# Questions on a Nanobody for 4,5-Dioxygenase

The target is 4,5-dioxygenase from Pseudomonadota, shown here as a chain that may be a single domain of the protein.

Target sequence: MTSYKINEVINYHAHIYFDDFITRRLARELRSNLNNNFNIKLGGWKNNPVGPHTKPMYMVVFGSKLFPNLVPWLMLNRNGLSILIHPQTNDEMLDHTEHCIWMGKALYLDTEKLN

Starting binder, a nanobody: DVQLVESGGGLVQAGGSLRLSCAASGFTVGDAFMYWGRQAPGKGREWVSGILKGASSGAYASSVKGRFTISRDNAKNTLYLQMNNLKPEDTALYYCVKEKDDDDDDSDDPDGFDYWGQGTQVTVSS

Here is the predicted structure of the unmutated complex.
């Protein structure tokens, strides 16, 4: 049995999805709260699907030291939004498929865009 | 320059109707994420009704659903809020809002800002 090594994880990504007016407002509020409470890097706000993501979203980049505080905080404060959390490694396909966590409703990812 | 000019407010009896208008310039209303917000005396700002770019229908706060209708006229570049069956609780300063387009690569702008009009006062007497 082959175990994957944690030291190959560069960072972690959280993707916060929205698609209608109400979820858009919730996502904006969450983005502000994330920025105010954590030392993270916010990616751009994407109003149209990009890459494998099939809904509008924004990305949060965070390091492993923040994981045990940020991830539980998201569990409690996501306000019903779907969130994909995955490691950033050299294998984007595994990062977005076998090695990810979904909070809330898991969404379809267009994994053909990862090739 | 983005400009938003609201009009159509006034004093109205409970149960009455008003139509608010938001004349926009510097962008096309059909291509923007827009909403109506309001602020009652001594209260915080709240959203009331919004419409996504390209959408044919709007979303509504639960307090106004079934009574208010958001619409836009792209030829006049104007956003509307039809308010029916008005209640004293609807008394507020109403703002037309355009969200900033955050579609660019500026990942370091976490707060993005909205463009707000000056507001138009709606007062509903019992």
């Amino acid at each position: 049995m082959t175990s994957y090594k944690i030291n190959e994880v560069i960072n972690y990504h959280a993707h916060i999805y929205f698609d209608d007016f109400i979820t858009r407002r919730l996502a904006r509020e969450l983005r502000s709260n994330l920025n105010n409470n954590f030392n993270i890097k916010l990616g751009g706000w994407k109003n149209n699907p990009v890459g494998p993501h099939t809904k509008p979203m924004y990305m949060v980049v965070f390091g492993s030291k923040l994981f045990p505080n940020l991830v539980p905080w998201l569990m409690l404060n996501r306000n019903g939004l779907s969130i994909l959390i995955h490691p950033q490694t050299n294998d984007e396909m595994l990062d977005h498929t076998e090695h990810c966590i979904w909070m809330g409703k898991a969404l379809y990812l267009d994994t053909e865009k990862l090739n | 320059d983005v400009q938003l000019v609201e009009s159509g407010g006034g004093l109205v009896q409970a149960g009455g109707s008003l139509r608010l208008s938001c004349a926009a310039s510097g962008f096309t209303v059909g291509d923007a994420f827009m909403y109506w917000g309001r602020q009652a005396p001594g209260k915080g700002r709240e959203w009331v009704s919004g419409i996504l770019k390209g959408a044919s229908s709007g979303a509504y706060a639960s307090s106004v659903k079934g009574r208010f209708t958001i619409s836009r006229d792209n030829a006049k570049n104007t956003l509307y809020l039809q308010m029916n069956n008005l209640k004293p609780e609807d008394t507020a300063l109403y703002y037309c809002v355009k969200e900033k387009d955050d579609d660019d690569d500026d990942s370091d702008d976490p707060d993005g800002f909205d463009y707000w009009g000056q507001g138009t006062q709606v007062t509903v007497s019992s």

Every gain, loss and null result below is a computational estimate, as are the structures themselves; nothing here is measured.

## 1. G50R, D103L and D108S

Residues are numbered straight along each chain. The starting design is our first running best, and three of its residues change together. Gly50, in the binder's CDR2, lightly touches the target's Phe21. In CDR3, Asp103 grazes the target's Trp45, while Asp108 has no steady contact. We are thinking about G50R, D103L and D108S for the binder. Worth it?

Prediction: Probably not; binding is predicted to fall, and by a wide margin. The model finds no placement of this variant that it trusts, so there are no new contacts to read. One inference is charge: G50R brings a positive side chain to a target surface rich in arginine, and the other two swaps remove negative ones. The three cannot be separated, and the starting design stays the running best.

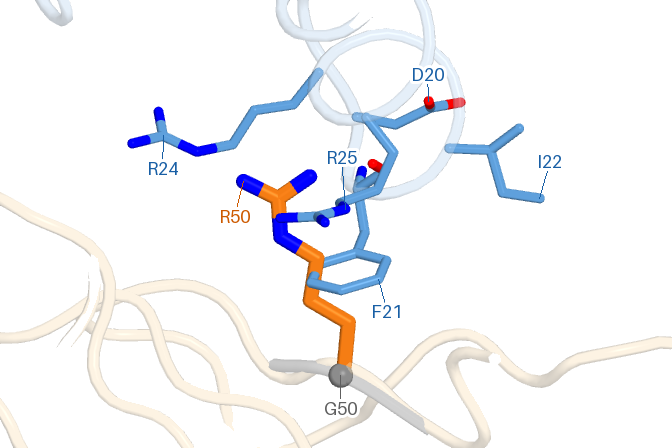
Close-up of G50R laid onto the earlier pose, with the old side chain gray, the new one orange and target residues Asp20, Phe21, Ile22, Arg24 and Arg25 blue. Here and below, any dashes link polar atoms that lie close in one sampled model; some don't hold up in repeat predictions, and the text doesn't count them.

## 2. F33Y, I51L and D111S

In CDR1, the binder's Phe33 packs against the target's Arg24 and Asn47. Ile51 in CDR2 has slight contact with Phe21, and Asp111 in CDR3 has slight contact with Arg28. Is it true, as my colleague thinks, that the variant with F33Y, I51L and D111S binds the target more poorly than the running best?

Prediction: No, binding is expected to be comparable. Tyr33 packs on the same two target residues and Leu51 keeps its light touch on Phe21, while Ser111 loses the brush with Arg28. The likely reason is that the first two swaps replace a side chain with a similar one, and the third gives up little. With no gain, none of the three is carried forward.

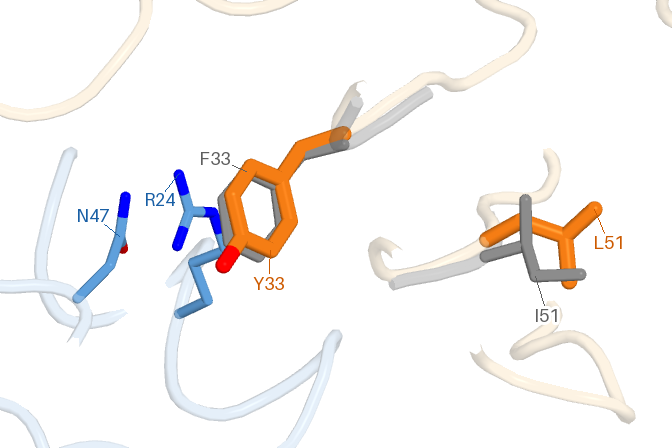
Close-up of F33Y and I51L, with target residues Arg24 and Asn47.

## 3. D105I, D108T and F113Y

All three swaps fall in CDR3. The binder's Asp105 forms a salt bridge with the target's Lys46; Asp108 and Phe113 have no steady contact. Sort D105I, D108T and F113Y, taken together, into one of three bins: stronger binder, weaker binder, or no change.

Prediction: Stronger binder, by a large computed margin. The salt bridge is gone, but Ile105 now packs on the target's Trp45, Tyr113 packs on Arg28 and Trp45, and Thr108 lightly meets Asn35. The whole pose shifts too: the binder's Trp47 gains packing on Arg24 and Arg28, and Leu52 on Asp19, while Phe33 leaves Asn47 and Tyr35 no longer packs on Phe21 or Arg25. A fair inference is that greasy and aromatic side chains suit Trp45 better than a lone acid does. All three swaps go forward, sharing the credit.

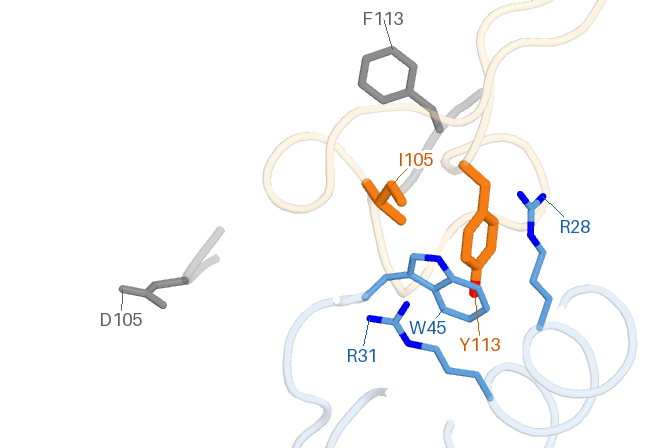
Close-up of D105I and F113Y, with the old binder laid onto the new pose and target residues Arg28, Arg31 and Trp45.

## 4. A59I

Now a single swap. Ala59, in the binder's CDR2, packs its small side chain on the target's Phe21. When you have a moment, I would like to know how the A59I variant compares with the running best in its affinity for the target.

Prediction: It falls far short of the running best in modelled affinity. The prediction settles on no dependable pose, so the contacts cannot say why. Size is the natural suspect: isoleucine is much bulkier than alanine, and there may be little room for it beside Phe21. The swap is dropped.

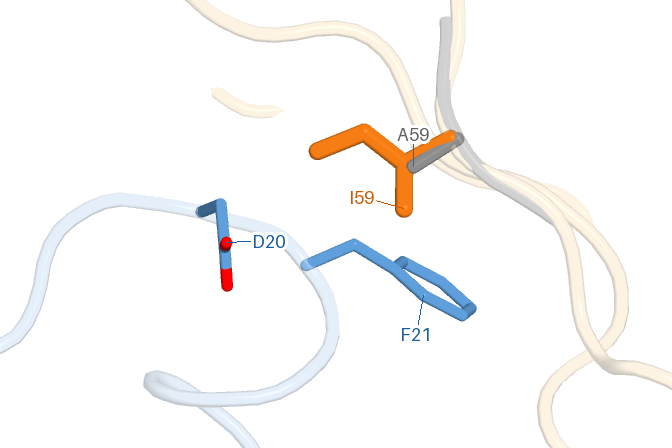
Close-up of A59I laid onto the earlier pose, with target residues Asp20 and Phe21.

## 5. I105D, P110D and Y113V

This step returns to the end of CDR3. In the running best, the binder's Ile105 packs on the target's Trp45, Tyr113 packs on Arg28 and Trp45, and Pro110 touches nothing steadily. Do I105D, P110D and Y113V together weaken or strengthen binding to the target?

Prediction: Weakens, with a large expected loss. No pose can be relied on here either. The likely reason is that Trp45 loses two good partners at once, an aliphatic side chain to an acid and an aromatic ring to a smaller valine. How much P110D adds is unknown. The running best is unchanged.

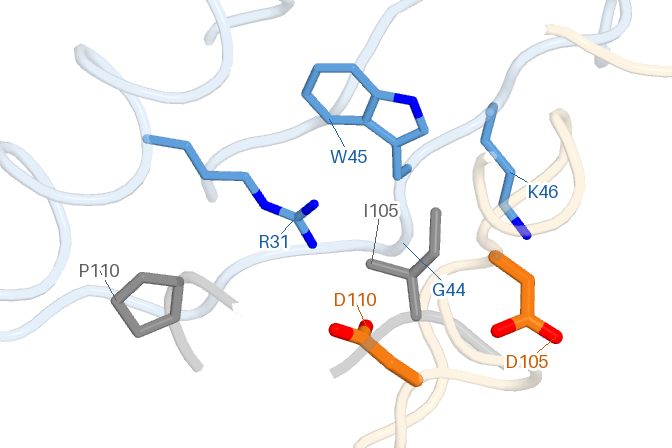
Close-up of I105D and P110D laid onto the earlier pose, with target residues Arg31, Gly44, Trp45 and Lys46.

## 6. Y113R

Here Tyr113 changes alone. As before, it packs in CDR3 against the target's Arg28 and Trp45. We are thinking about Y113R for the binder. Worth it?

Prediction: Probably not; binding is predicted to fall a long way. Arg113 makes no steady contact, and the pose moves. The binder's Tyr35 regains packing on Phe21 and Arg25, and Trp47 trades Arg24 and Arg28 for Ile22, while Leu52 loses Asp19. The probable reason is that a positive side chain is unwelcome near Arg28. Because the swap stands alone, the loss belongs to it. Tyr113 stays.

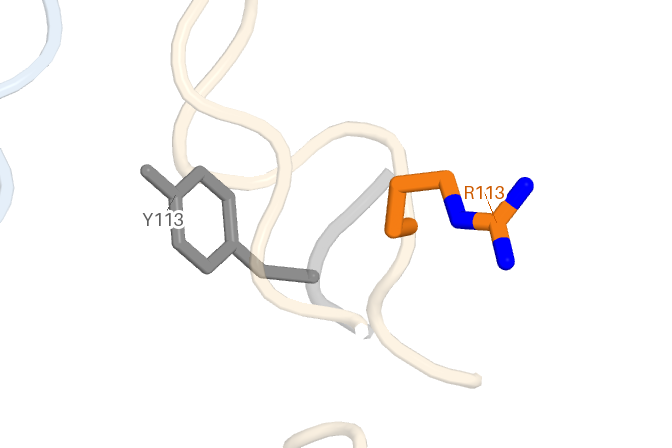
Close-up of Y113R, with the old binder laid onto the new pose and no target residue close enough to be drawn.

## 7. F33D and L52Y

In the running best, the binder's Phe33 in CDR1 packs on the target's Phe21 and Arg24, and Leu52 in CDR2 packs on Asp19 and Asp20. Is it true, as my colleague thinks, that the variant with F33D and L52Y binds the target more poorly than the running best?

Prediction: Yes, your colleague is right, and the computed drop is large. The variant has no pose worth trusting, and the cause stays open. An acid near Arg24 is not an obvious clash of charge, and the two swaps cannot be told apart. Neither is kept.

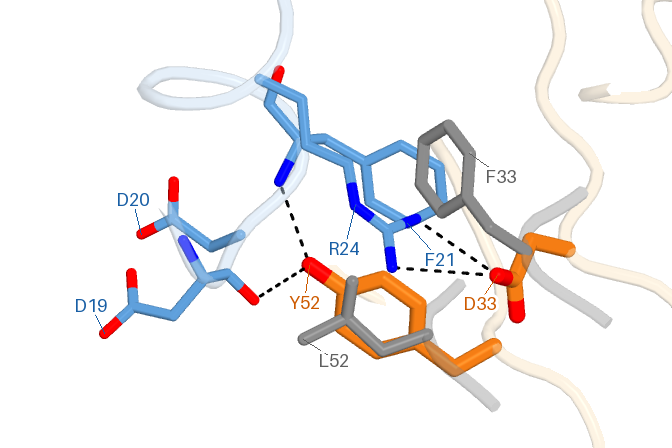
Close-up of L52Y and F33D, with target residues Asp19, Asp20, Phe21 and Arg24.

## 8. F33L and Y35F

Two CDR1 positions change. The binder's Phe33 packs on the target's Phe21 and Arg24; Tyr35 makes only passing contact with Phe21 and Arg28. Sort F33L and Y35F, as a pair, into one of three bins: stronger binder, weaker binder, or no change.

Prediction: Stronger binder, a plain gain by the model's estimate. Leu33 keeps both of its partners, and Phe35 now packs properly on Phe21. The pose shifts again: Trp47 exchanges Arg24 and Arg28 for Ile22, Leu52 moves from Asp19 to Phe21, and Ala59 adds Ile22. A likely reason is that losing tyrosine's polar hydroxyl suits a ring set against greasy Phe21, though F33L may contribute as well. Both swaps join the running best.

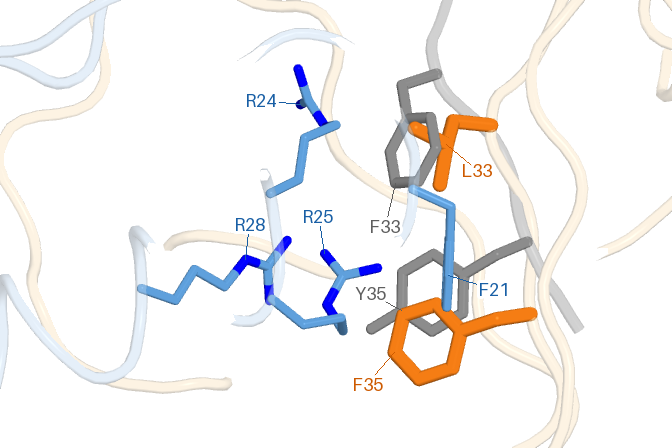
Close-up of F33L and Y35F, with target residues Phe21, Arg24, Arg25 and Arg28.

## 9. A59V and Y113A

The binder's Ala59 now packs on the target's Phe21 and Ile22. Tyr113 packs on Arg28 and Trp45 and also hydrogen-bonds to Arg31. When you have a moment, I would like to know how the variant with A59V and Y113A compares with the running best in its affinity for the target.

Prediction: It falls far short of the running best in expected affinity, and the model cannot place it with confidence. The simplest inference concerns Y113A, since alanine has neither a ring to pack nor a hydroxyl to hydrogen-bond. Added bulk at position 59 may hurt too, but this pair cannot show it. Both swaps are set aside.

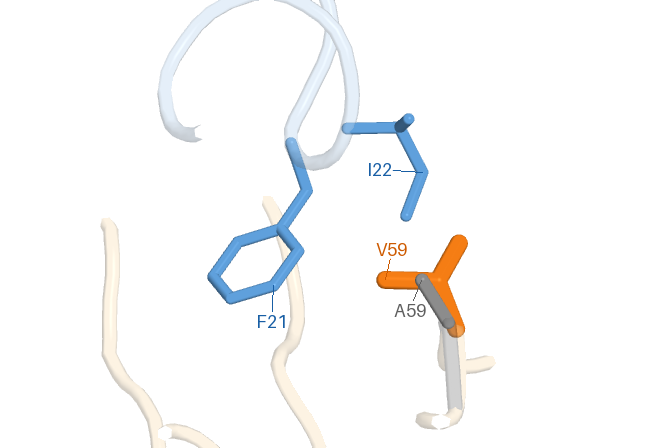
Close-up of A59V laid onto the earlier pose, with target residues Phe21 and Ile22.

## 10. L33N

Position 33 comes up again, this time by itself. The binder's Leu33, in CDR1, packs on the target's Phe21 and Arg24. Does L33N weaken or strengthen binding to the target?

Prediction: Strengthens, with a plain modelled gain. Yet the new contacts look poorer: Asn33 gives up Phe21 and only skims Arg24. The contacts do not explain the improvement, and it is better to say so than to invent a reason. L33N is carried forward.

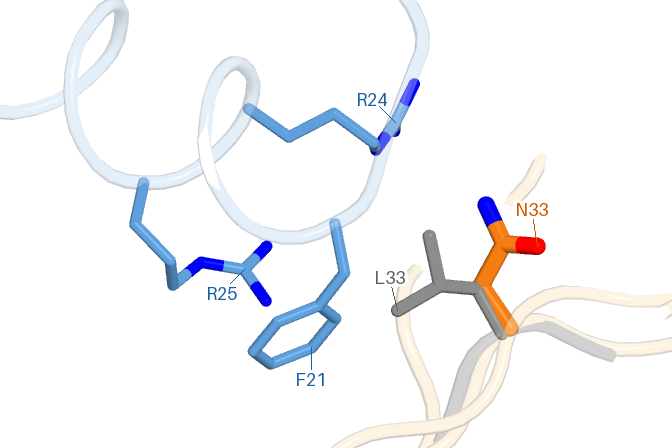
Close-up of L33N, with target residues Phe21, Arg24 and Arg25.

## 11. E99Y and D106Y

Two CDR3 acids become tyrosines. The binder's Glu99 forms salt bridges with three target arginines, Arg24, Arg25 and Arg28. Asp106 has minor contact with Arg31 and Gly44. We are thinking about E99Y and D106Y for the binder. Worth it?

Prediction: Probably not; binding is predicted to fall heavily, and no reliable pose emerges. The likely reason is the lost negative charge at position 99, which tyrosine cannot supply to three arginines. D106Y may share the blame. The acids stay.

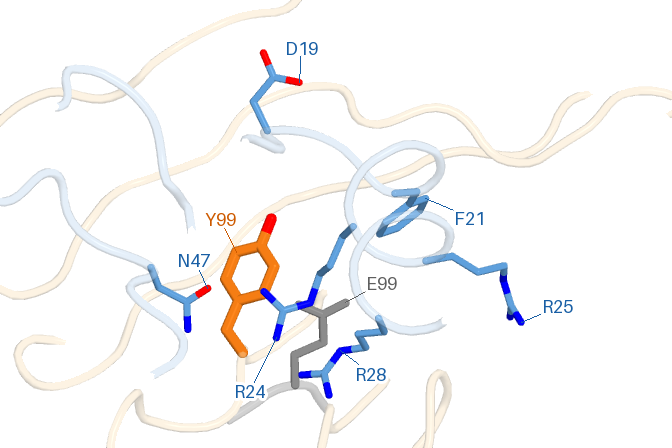
Close-up of E99Y, with target residues Asp19, Phe21, Arg24, Arg25, Arg28 and Asn47.

## 12. N33Q

The binder's Asn33 makes only light contact with the target's Arg24. Glutamine carries the same kind of polar group on a longer side chain. Is it true, as my colleague thinks, that the N33Q variant binds the target more poorly than the running best?

Prediction: Yes, your colleague is right; the expected loss is plain, though not among the largest. Gln33 shows the same light touch on Arg24, so the contacts do not separate the two. The extra length is a candidate cause, no more than that. Asn33 remains.

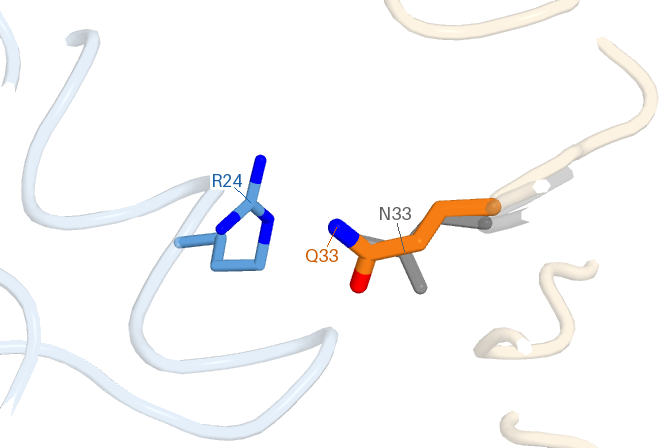
Close-up of N33Q, with target residue Arg24.

## 13. L52P and Y113R

In CDR2, the binder's Leu52 packs on the target's Asp20 and Phe21. In CDR3, Tyr113 packs on Arg28 and Trp45 and hydrogen-bonds to Arg31. Sort L52P and Y113R, as a pair, into one of three bins: stronger binder, weaker binder, or no change.

Prediction: Weaker binder, by a large computed margin. Pro52 keeps Phe21 but loses Asp20, and Arg113 finds no steady partner. The pose shifts, with Asn33 now packing on Phe21 and Phe35 moving from Phe21 to Arg25. The backbone hydrogen bonds from Lys100 and Asp102 to Asn47 disappear, though Lys100 makes one to Arg28. Repulsion between Arg113 and Arg28 is a reasonable inference, since Y113R also does badly alone in step 6. The proline's share is unknown, and neither swap is kept.

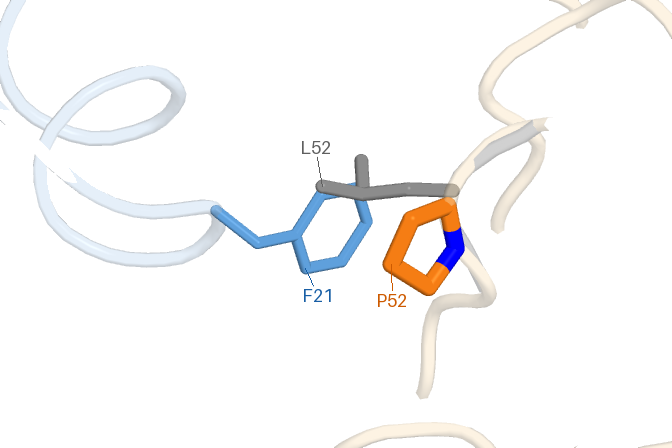
Close-up of L52P, with the old binder laid onto the new pose and target residue Phe21.

## 14. I105F, S107N and Y113S

The binder's Ile105 packs on the target's Trp45, and its backbone hydrogen-bonds to Arg31 and to the backbone of Trp45. Ser107 uses its backbone to reach Arg31. Tyr113 holds Arg28, Trp45 and Arg31 as before. When you have a moment, I would like to know how the variant with I105F, S107N and Y113S compares with the running best in its affinity for the target.

Prediction: It falls well short of the running best, with a large predicted loss. Some contacts look attractive: Phe105 packs on Arg28 and Trp45, while Asn107 hydrogen-bonds to Arg31 and packs on Asn35 and Leu42. But Ser113 reaches nothing steadily, and the backbone hydrogen bonds from residues 100, 102 and 103 to Asn47 are lost. Serine's lack of an aromatic ring is a likely part of the cause, though three swaps are mixed here. None goes forward.

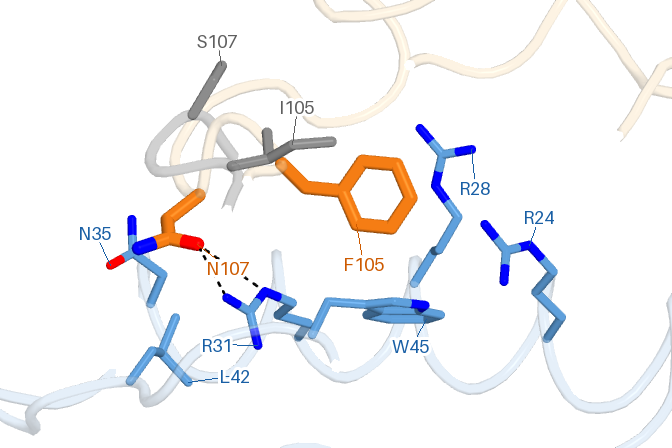
Close-up of I105F and S107N, with the old binder laid onto the new pose and target residues Arg24, Arg28, Arg31, Asn35, Leu42 and Trp45.

## 15. I105D

Now position 105 is tested alone. The binder's Ile105 still packs on the target's Trp45 and makes its backbone hydrogen bonds to Arg31 and Trp45. Does I105D weaken or strengthen binding to the target?

Prediction: Weakens, and the modelled loss is large. Asp105 has only faint contact with Arg31, Gly44 and Trp45. Nearby, Lys100 and Asp103 lose their backbone hydrogen bonds to Asn47 and Thr108 loses its packing on Arg31. New contacts, including a side-chain hydrogen bond from Asp103 to the backbone of Asn47, do not make up for this. The likely reason is that a charged acid is a poor substitute for a greasy side chain against Trp45. Ile105 stays.

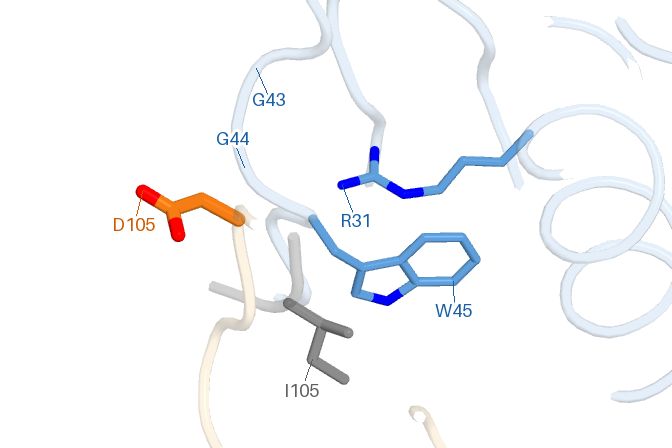
Close-up of I105D, with the old binder laid onto the new pose and target residues Arg31, Gly43, Gly44 and Trp45.

## 16. F35Y, D103E and I105D

The binder's Phe35 packs on the target's Phe21. Asp103 shares a backbone-to-backbone hydrogen bond with Asn47 and hydrogen-bonds to Asn48. Ile105 has the contacts just described. We are thinking about F35Y, D103E and I105D for the binder. Worth it?

Prediction: Probably not; a large fall in binding is predicted. Tyr35 does gain, adding packing and a hydrogen bond to Arg25, and Asp114 forms a salt bridge with that same arginine. Glu103, however, only brushes Trp45, Asn47 and Asn48, and Asp105 keeps just its backbone hydrogen bond with Trp45. Losing the greasy contact at 105 probably matters most here, since I105D alone gives a large loss. The other two effects stay unresolved, and the running best holds.

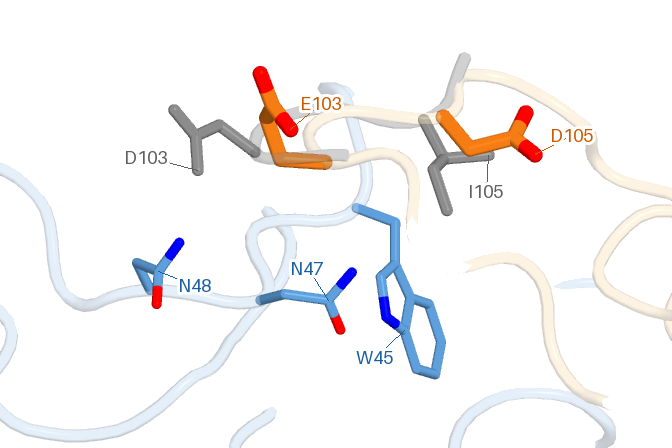
Close-up of I105D and D103E, with target residues Trp45, Asn47 and Asn48.

## 17. L52N, D103Q and Y113E

The binder's Leu52 packs on the target's Asp20 and Phe21, Asp103 hydrogen-bonds with Asn47 and Asn48, and Tyr113 meets Arg28, Trp45 and Arg31. Is it true, as my colleague thinks, that the variant with L52N, D103Q and Y113E binds the target more poorly than the running best?

Prediction: Yes, your colleague is right, and the expected drop is large. The model offers no pose to trust. An acid at 113 could in principle attract Arg28, but it lacks the ring that packs on Trp45, which is one plausible reason for the loss. The three swaps cannot be untangled, and all are dropped.

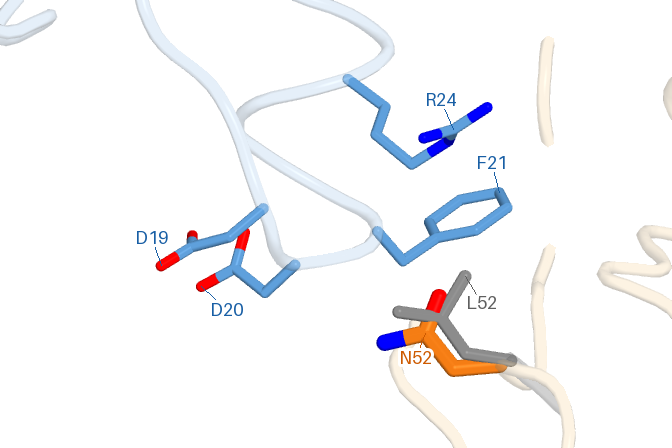
Close-up of L52N laid onto the earlier pose, with target residues Asp19, Asp20, Phe21 and Arg24.

## The design that remains

The overall best is the running best from step 10. It differs from the start by F33N, Y35F, D105I, D108T and F113Y, and is predicted to bind far better.

Final binder: DVQLVESGGGLVQAGGSLRLSCAASGFTVGDANMFWGRQAPGKGREWVSGILKGASSGAYASSVKGRFTISRDNAKNTLYLQMNNLKPEDTALYYCVKEKDDDDIDSTDPDGYDYWGQGTQVTVSS

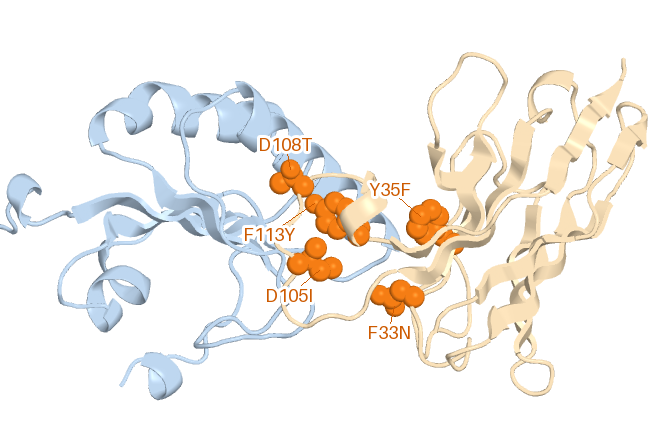
The whole final complex, with the target pale blue, the binder pale orange and the side chains that differ from the start as orange spheres.

## What this target wants from a binder

The predictions favor a greasy and aromatic grip on the target's Trp45. At binder position 105 they prefer isoleucine; aspartate there is costly even alone, and phenylalanine appears only in a losing group. At 113 they prefer tyrosine, which packs on Arg28 and Trp45 and hydrogen-bonds to Arg31. Arginine there fails by itself, while valine, alanine, serine and glutamate all appear in losing groups.

The target's arginines call for negative charge in the right place. Glu99 bridges Arg24, Arg25 and Arg28, and Asp114 bridges Arg28. The one test of position 99 is a losing pair, so its importance is likely rather than isolated. Asp104 also pairs with Lys46 in the final model, but is never tested.

Around Phe21 and Ile22, the predictions favor a snug, mostly greasy surface made by Phe35, Trp47, Leu52 and Ala59. Position 59 should stay small: isoleucine fails alone, and valine fails in a pair. Every swap of Leu52 loses, though always in company. Phe35 arrives in a winning pair, so its own share is unsettled.

Position 33 asks for caution. Asparagine is favored over both leucine and glutamine, and the contacts do not show why. Finally, the stretch from 100 to 103 holds Asn47 largely through its backbone, so the predictions advise against disturbing the loop's shape, against adding positive charge beside the arginines, and against trading the packing on Trp45 for a lone charge.